Researcher: The target is a HIT family protein from Micrococcales: MATRSHEPQQYVCPFCQLQRGNFDEWNRPSDIVAVSEHAYARVAPKWWPNNPGAVLVMPRMHVENIYALPSDIGHDLWDLTQRIATGVRASYDCEGTSIRQHNEPAGDQDVWHVHVHVFPRFVGDELYLRHRESEWVTPDERAHFGQLLRRELGEPIDFGELGTPLG

The starting minibinder is: GPPFTEDELRVLIKIAKVKLKLTYQARNAGGPSEAARRSMFDSALRDAERDARENADEIIEQLRAKLARYQEELERVQQ

Predicted complex (target, then binder):
């Protein structure tokens, strides 16, 4: 077998749905905090107890895992990740940031589309000891974090269709 | 910069409350956390925890003042 894949046939990728503008009551344009040529970023829908407002950064192209990620897209993805980490650090006045990316089930991947986590970090937050304690966060609460981050990053108040600023 | 909106203030308040909770926990700790005890080769976490514990009273005072300012501003914008 030349290539291993965990993505089921006819997979409906939630990040590709956002890219196409298929928002709903749980996944709103207000979650989007930045868009680049090949990537975009959103407030994460699940947060750990002491790390509110974590951000996901994804390539716009559907790529299952890091092994298939084209280099030019990966460069843009990392540049946006750096920009997001800088904005999170400034907005939250956090004491650090952690960046994680997961590949395959053994690597803790649960969505079959590359996504980079950017976590605000505080001394004593125990992020790595509490990996099973994430909880879904309401769209309204996420929207408040999205607004603060867009202010910091100099982005539009809201995004419409992904890649189309509303303002 | 421009004044914070109500929604932005709610975020800043939530973050300040998380920092306060963790600072109180650091002040009340009897020693290194479980993570710090297990990390025989990483003194950076132990140093950061010690600094937070030793400076906790000052950090708490600063965070409480910040929280009060955000909450006062939130009340003003809600009127």
């Amino acid at each position: 077998m030349a290539t291993r894949s965990h993505e089921p046939q006819q997979y409906v990728c939630p990040f590709c749905q956002l890219q196409r503008g298929n928002f709903d009551e749980w996944n709103r344009p207000s979650d989007i905090v930045a868009v680049s040529e090949h990537a975009y970023a959103r407030v994460a829908p699940k947060w750990w107890p002491n790390n509110p407002g974590a951000v996901l950064v994804m390539p716009r192209m559907h790529v299952e895992n890091i092994y298939a990620l084209p280099s030019d897209i990966g460069h843009d993805l990392w540049d946006l990740t750096q920009r997001i980490a800088t904005g999170v650090r400034a907005s939250y006045d956090c004491e650090g940031t952690s960046i994680r990316q997961h590949n395959e089930p053994a690597g803790d991947q649960d969505v079959w589309h590359v996504h980079v986590h950017v976590f605000p970090r505080f001394v004593g937050d125990e992020l790595y000891l509490r990996h099973r304690e994430s909880e879904w966060v309401t769209p309204d609460e996420r929207a408040h974090f999205g607004q603060l981050l867009r202010r910091e990053l100099g982005e539009p108040i809201d995004f419409g269709e992904l890649g189309t600023p509303l303002g | 910069g421009p004044p914070f909106t109500e929604d932005e203030l709610r975020v800043l308040i939530k973050i300040a409350k998380v920092k306060l909770k963790l600072t109180y926990q650091a002040r009340n700790a009897g020693g290194p956390s479980e993570a710090a005890r297990r990390s025989m080769f990483d003194s950076a976490l132990r140093d950061a925890e010690r600094d937070a514990r030793e400076n906790a009273d000052e950090i708490i005072e600063q965070l409480r003042a910040k929280l009060a300012r955000y909450q006062e501003e939130l009340e003003r914008v809600q009127q």

Modeller: Every complex and binding outcome here is computed rather than measured.

Researcher: Binder Phe4, in the opening loop, rests against target Arg151. Would F4L tighten or loosen the predicted grip?

Modeller: Tighten it, so this becomes the working design. Leu4 has no steady contact, and the loop loses its backbone hydrogen bonds to Arg151. Binder Asp7 gains target Gln147 and binder Arg10 gains target His144, but the contacts don't clearly explain the improvement.

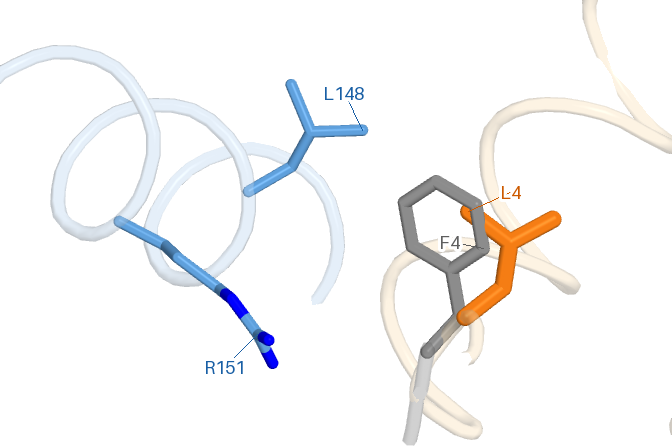
F4L near target Leu148 and Arg151, with the old side chain gray, the new orange and target residues blue. Dashes in these pictures mark polar contacts in a single prediction; a bond that most other predictions lack is treated as absent in the text.

Researcher: Binder Val11, in the first helix, touches target His144, Phe145 and Leu148. V11A would impair recognition. True?

Modeller: Not true; predicted recognition stays steady, and the working design stands. Alanine reaches the same residues, so a methyl group apparently suffices.

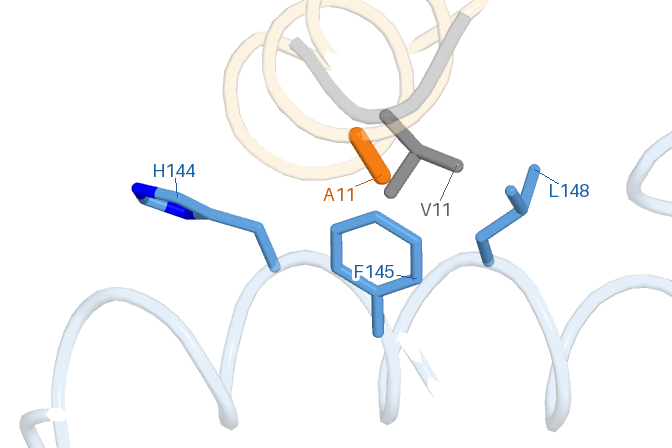
V11A beside target His144, Phe145 and Leu148.

Researcher: Binder Asp7 hydrogen-bonds to target His144, Ile15 touches target Pro52, Tyr92 and Phe122, and Val18 meets target Asn50 and Pro52. Would D7A, I15M and V18S change binding?

Modeller: Yes, it is predicted to weaken. Ala7 loses the hydrogen bond, Met15 adds target Pro120 and Phe145, and Ser18 only grazes Pro52. Binder Lys19 trades target Asp93 for Glu95. Losing valine's nonpolar packing may contribute, though no mutation is isolated.

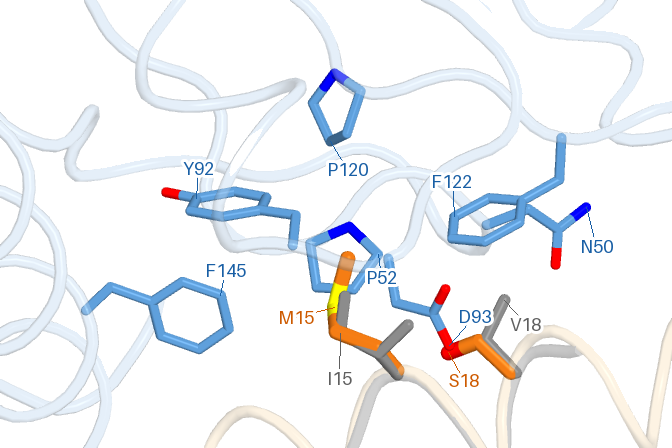
I15M and V18S among target Asn50, Pro52, Tyr92 and Phe122.

Researcher: Binder Arg10 and Val11 touch target His144, while Leu22 lies against target Asn50, Phe122, Gly124 and Asp125. Would R10N, V11I and L22D tighten or loosen the grip?

Modeller: Loosen it greatly, the predictions say. No reliable placement emerges, so contacts are unknown. Possibly Asp22 sacrifices hydrophobic packing and repels target Asp125.

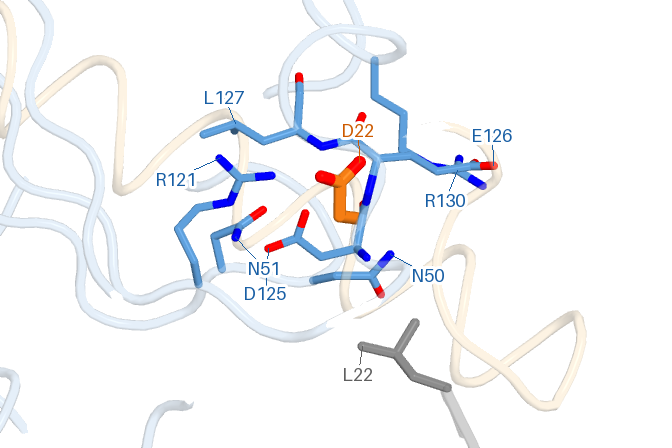
L22D laid onto the earlier design's pose, near target Asn50, Asp125 and Glu126.

Researcher: Binder Val11 and Ile15 face the target's aromatic residues, while Ala52 has no steady partner. V11A, I15M and A52Q would impair recognition. True?

Modeller: Not true; predicted recognition improves, and all three enter the working design. Ala11 keeps valine's contacts, Met15 adds target Pro120 and Phe145, and Gln52 reaches target Val123 from the third helix. The opening loop also regains target Arg151. The broader footprint may explain the gain.

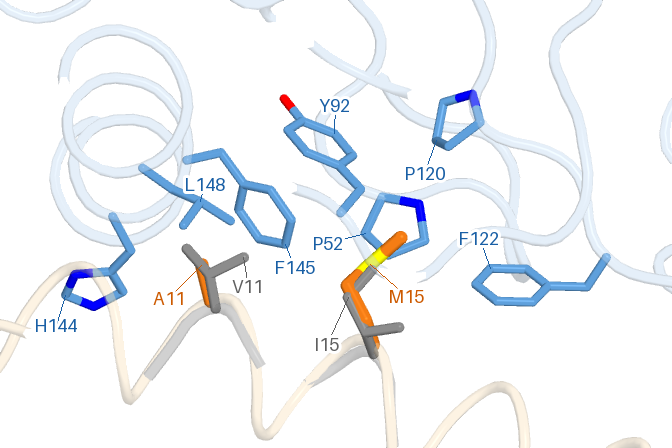
I15M and V11A against target Tyr92, Phe122, Phe145 and Leu148.

Researcher: Binder Leu4 touches target Arg151, Ala11 sits against target His144, Phe145 and Leu148, and Lys21 hydrogen-bonds to target Asn50. Would a candidate with L4V, A11L and K21I bind differently?

Modeller: Yes, far more weakly, by prediction. Val4 and Ile21 make no lasting contact, and Leu11 exchanges target His144 for Tyr92. Leucine may crowd a tight spot, and isoleucine's side chain cannot hydrogen-bond.

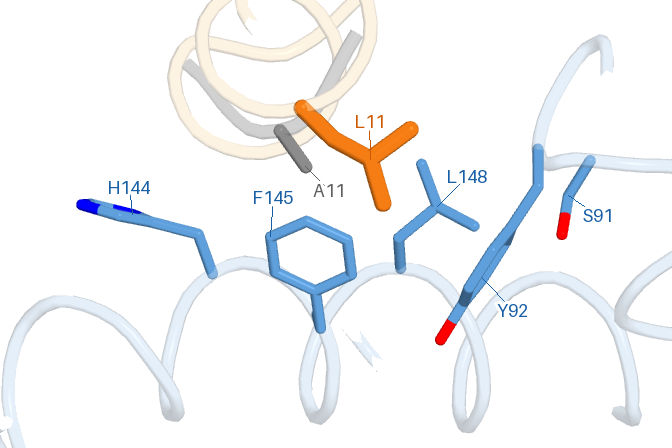
A11L near target Tyr92, His144, Phe145 and Leu148.

Researcher: Binder Asp7 hydrogen-bonds to target His144 and touches Gln147. Would D7A alone tighten or loosen the predicted grip?

Modeller: Neither, likely, so it isn't kept. Ala7 still touches both residues, suggesting the hydrogen bond is dispensable.

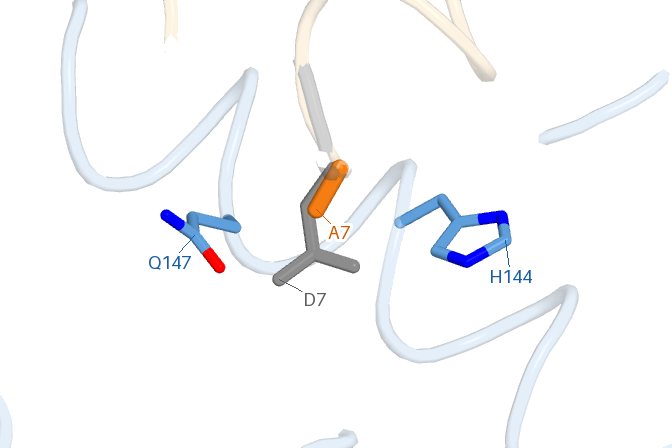
D7A beside target His144 and Gln147.

Researcher: Binder Pro3 bonds through its backbone to target Arg151, Asp7 bonds to target His144, and Leu12 touches target Leu148. P3I, D7E and L12K would impair recognition. True?

Modeller: True, predicted recognition suffers. Ile3 keeps its bond, but Glu7 doesn't. Lys12 leaves Leu148 for target Ser91's backbone and a salt bridge with target Asp93. These polar links may not repay the lost hydrophobic contact.

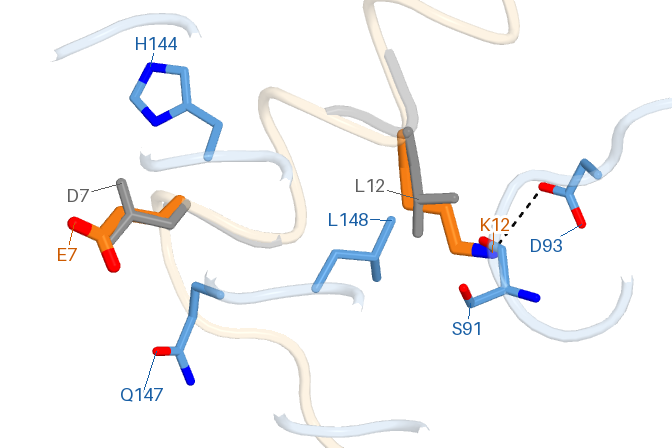
D7E and L12K near target Ser91, Asp93, His144 and Leu148.

Researcher: Binder Pro3 and Glu8 engage target Arg151, the latter by a salt bridge, and Lys14 pairs with target Glu141. Would P3N, E8K and K14F alter binding?

Modeller: Yes, it is expected to be far weaker. The candidate has no dependable pose. Both salt bridges become impossible, and Lys8 probably repels Arg151.

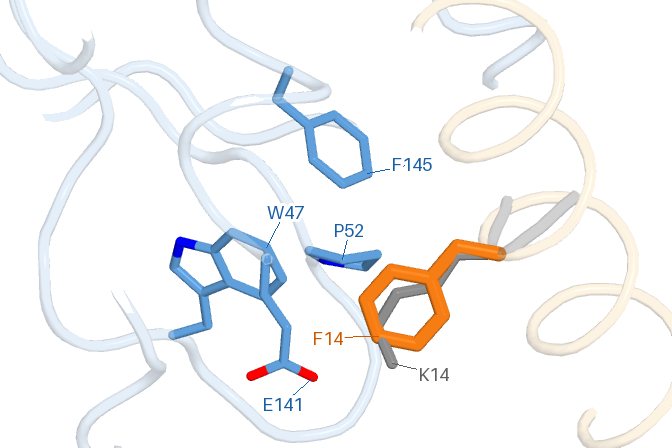
K14F near target Trp47, Pro52, Glu141 and Phe145.

Researcher: Binder Asp7 bonds to target His144, Met15 spans target Pro52, Tyr92, Pro120, Phe122 and Phe145, and loop residue Asp42 lacks a steady partner. Would D7A, M15I and D42S tighten or loosen the predicted grip?

Modeller: Tighten it, making this the working design. Ile15 keeps only the aromatic partners, Ala7 packs without the hydrogen bond, and Ser42 stays unengaged. Binder Thr5 replaces Glu8 in bonding to target Gln147. These contacts leave the gain unexplained.

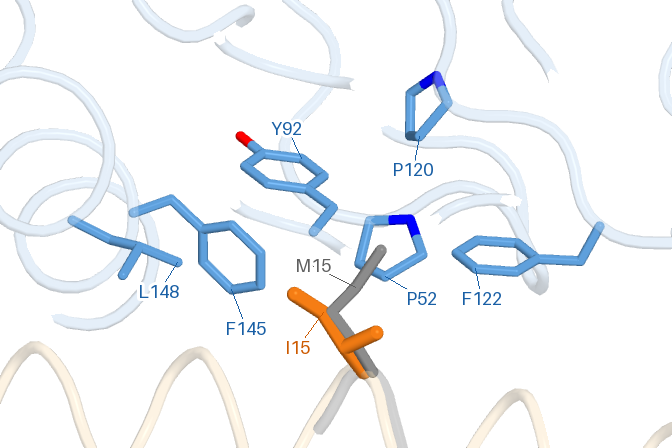
M15I among target Tyr92, Phe122 and Phe145.

Researcher: Binder Pro3 bonds to target Arg151, Lys14 pairs with target Glu141, and Ile15 occupies that aromatic patch. P3N, K14F and I15S would impair recognition. True?

Modeller: True, according to the predictions. Asn3 keeps the backbone bond, Phe14 trades the salt bridge for target Trp47, and Ser15 bonds to target Tyr92's backbone. Small, polar serine probably leaves the rings poorly covered.

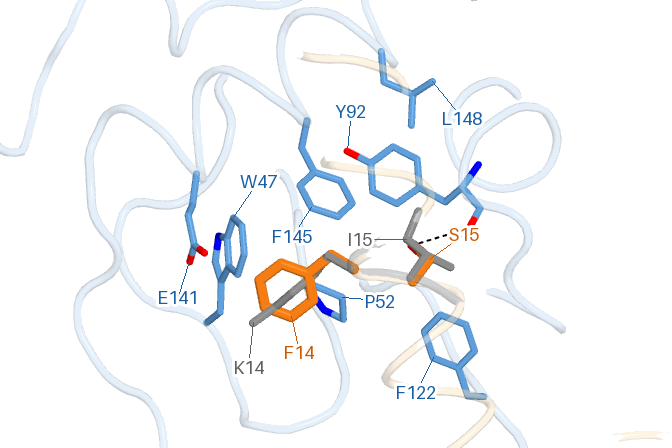
K14F and I15S near target Trp47, Tyr92, Glu141 and Phe145.

Researcher: Binder Glu8 and Lys19 form salt bridges with target Arg151 and Asp93, and Lys21 bonds to target Asn50. Would E8K, K19R and K21G change binding?

Modeller: Yes, predicted binding falls sharply. Lys8 puts positive charge beside Arg151, Arg19 retains only target Phe122, and Gly21 loses contact. Repulsion and lost polar links plausibly combine.

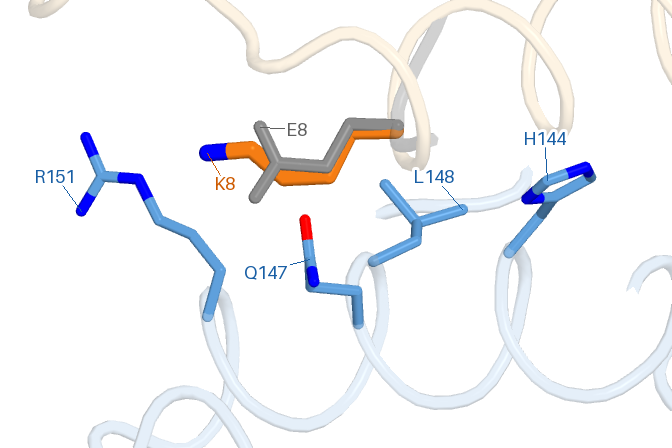
E8K beside target Gln147, Leu148 and Arg151.

Researcher: Binder Leu4 leans on target Arg151. Would L4Y tighten or loosen the modelled grip?

Modeller: Neither, likely, so leucine stays. Tyrosine makes the same contact, and its ring seems to add nothing.

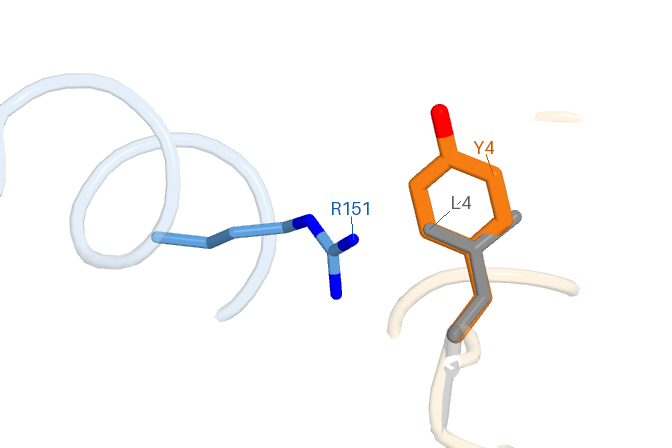
L4Y beside target Arg151.

Researcher: Binder Lys14 pairs with target Glu141, Glu34 touches target Leu129, and Gln52 bonds to target Val123's backbone. K14Y, E34A and Q52L would impair recognition. True?

Modeller: Not true; predicted recognition holds, and the working design is unchanged. Tyr14 loses the salt bridge but gains target Trp47, Ala34 merely brushes the target, and Leu52 touches Val123 without bonding. Aromatic packing may offset the losses.

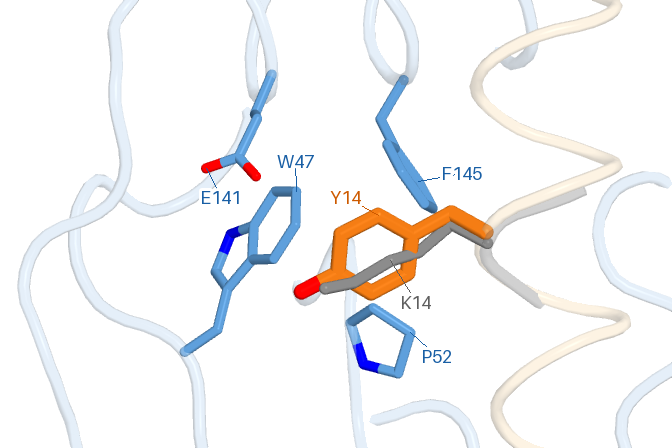
K14Y near target Trp47, Pro52, Glu141 and Phe145.

Researcher: Binder Leu22 and Glu49 cover the target's Phe122 to Asp125 loop, and Lys66 pairs with target Asp93. Would L22S, E49I and K66H affect binding?

Modeller: Yes, it is predicted to be much weaker. Ser22 only skims the loop, while Ile49 and His66 disengage. Lost packing and the missing salt bridge could both matter.

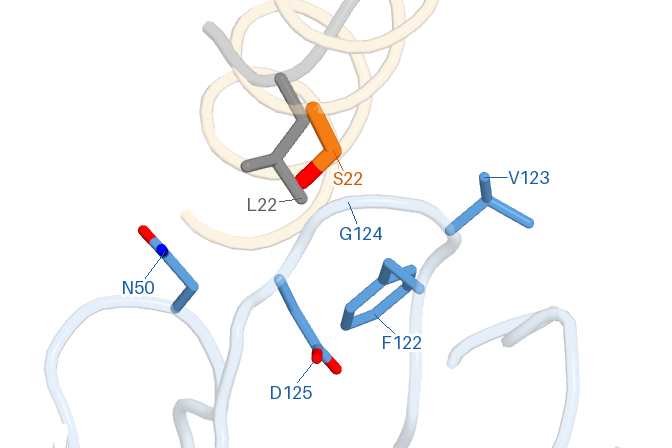
L22S near target Asn50, Phe122 and Asp125.

Researcher: Binder Leu12 touches target Leu148, Ile15 meets the aromatic patch, and Lys21 bonds to target Asn50. Would L12F, I15Y and K21L tighten or loosen the predicted grip?

Modeller: Loosen it greatly. Phe12 and Tyr15 keep those partners, and Tyr15 bonds to target Pro52's backbone, but Leu21 hardly reaches Asn50. The opening loop also loses contacts, so the larger rings may displace the binder.

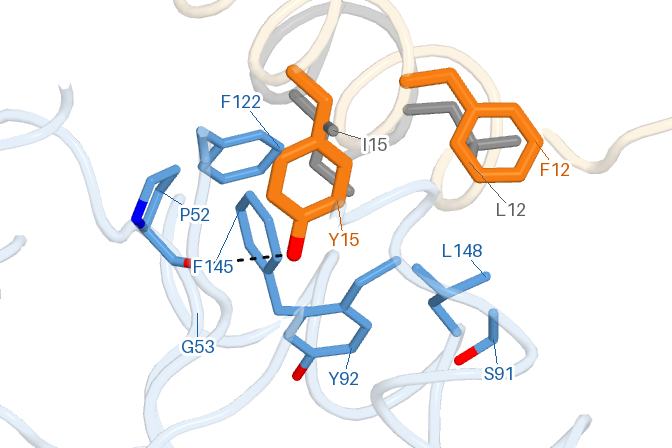
I15Y and L12F among target Pro52, Tyr92, Phe145 and Leu148.

Researcher: Binder Arg10 rests on target His144. R10Q would impair recognition. True?

Modeller: Not true; computed recognition is about the same, and arginine stays. Glutamine also touches His144, so the charge seems unnecessary.

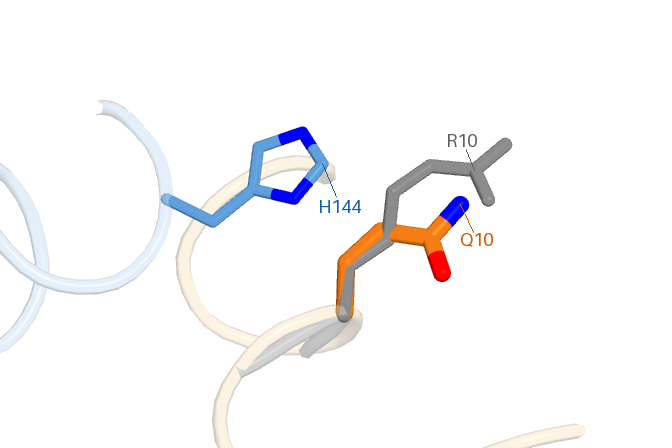
R10Q beside target His144.

Researcher: Binder Thr5 bonds to target Gln147, Leu22 covers target Asn50 and the Phe122 loop, and Glu34 touches target Leu129. Would T5S, L22P and E34D change binding?

Modeller: Yes, it is predicted to weaken. Ser5 keeps its bond, Asp34 disengages, and Pro22 touches only target Gly124. Proline may distort the helix, as neighbouring Lys21 loses its bond to Asn50.

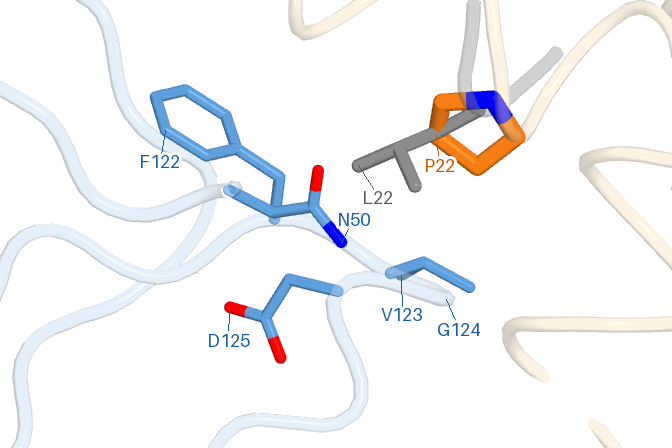
L22P near target Asn50, Phe122 and Gly124.

Researcher: Which candidate is best overall?

Modeller: The working design carrying F4L, D7A, V11A, D42S and A52Q, predicted to bind far better than the start: GPPLTEAELRALIKIAKVKLKLTYQARNAGGPSEAARRSMFSSALRDAERDQRENADEIIEQLRAKLARYQEELERVQQ

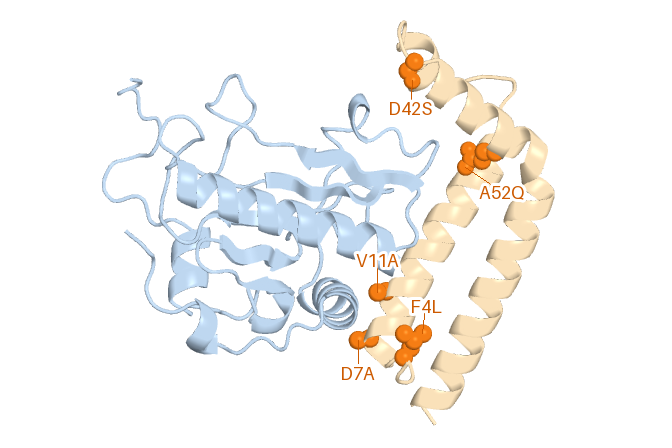
The final complex, with the target pale blue, the binder pale orange and side chains differing from the start as orange spheres.

Researcher: What does this target want from a binder?

Modeller: The predictions favor a nonpolar face on the binder's first helix: a small residue at 11, leucine at 12, isoleucine or methionine at 15 against target Tyr92, Phe122 and Phe145, and Val18 and Leu22 against the target's loops. Around it, they favor binder Glu8 opposite target Arg151, Lys19 and Lys66 opposite target Asp93, and Lys21 bonding to target Asn50. Binder positions 4, 7 and 10 tolerate some change.

They disfavor positive charge at 8, bulky replacements at 11 or 15, polar residues on the nonpolar face, and proline at 22. Most of these lessons come from combined mutations, so each position's share remains an inference.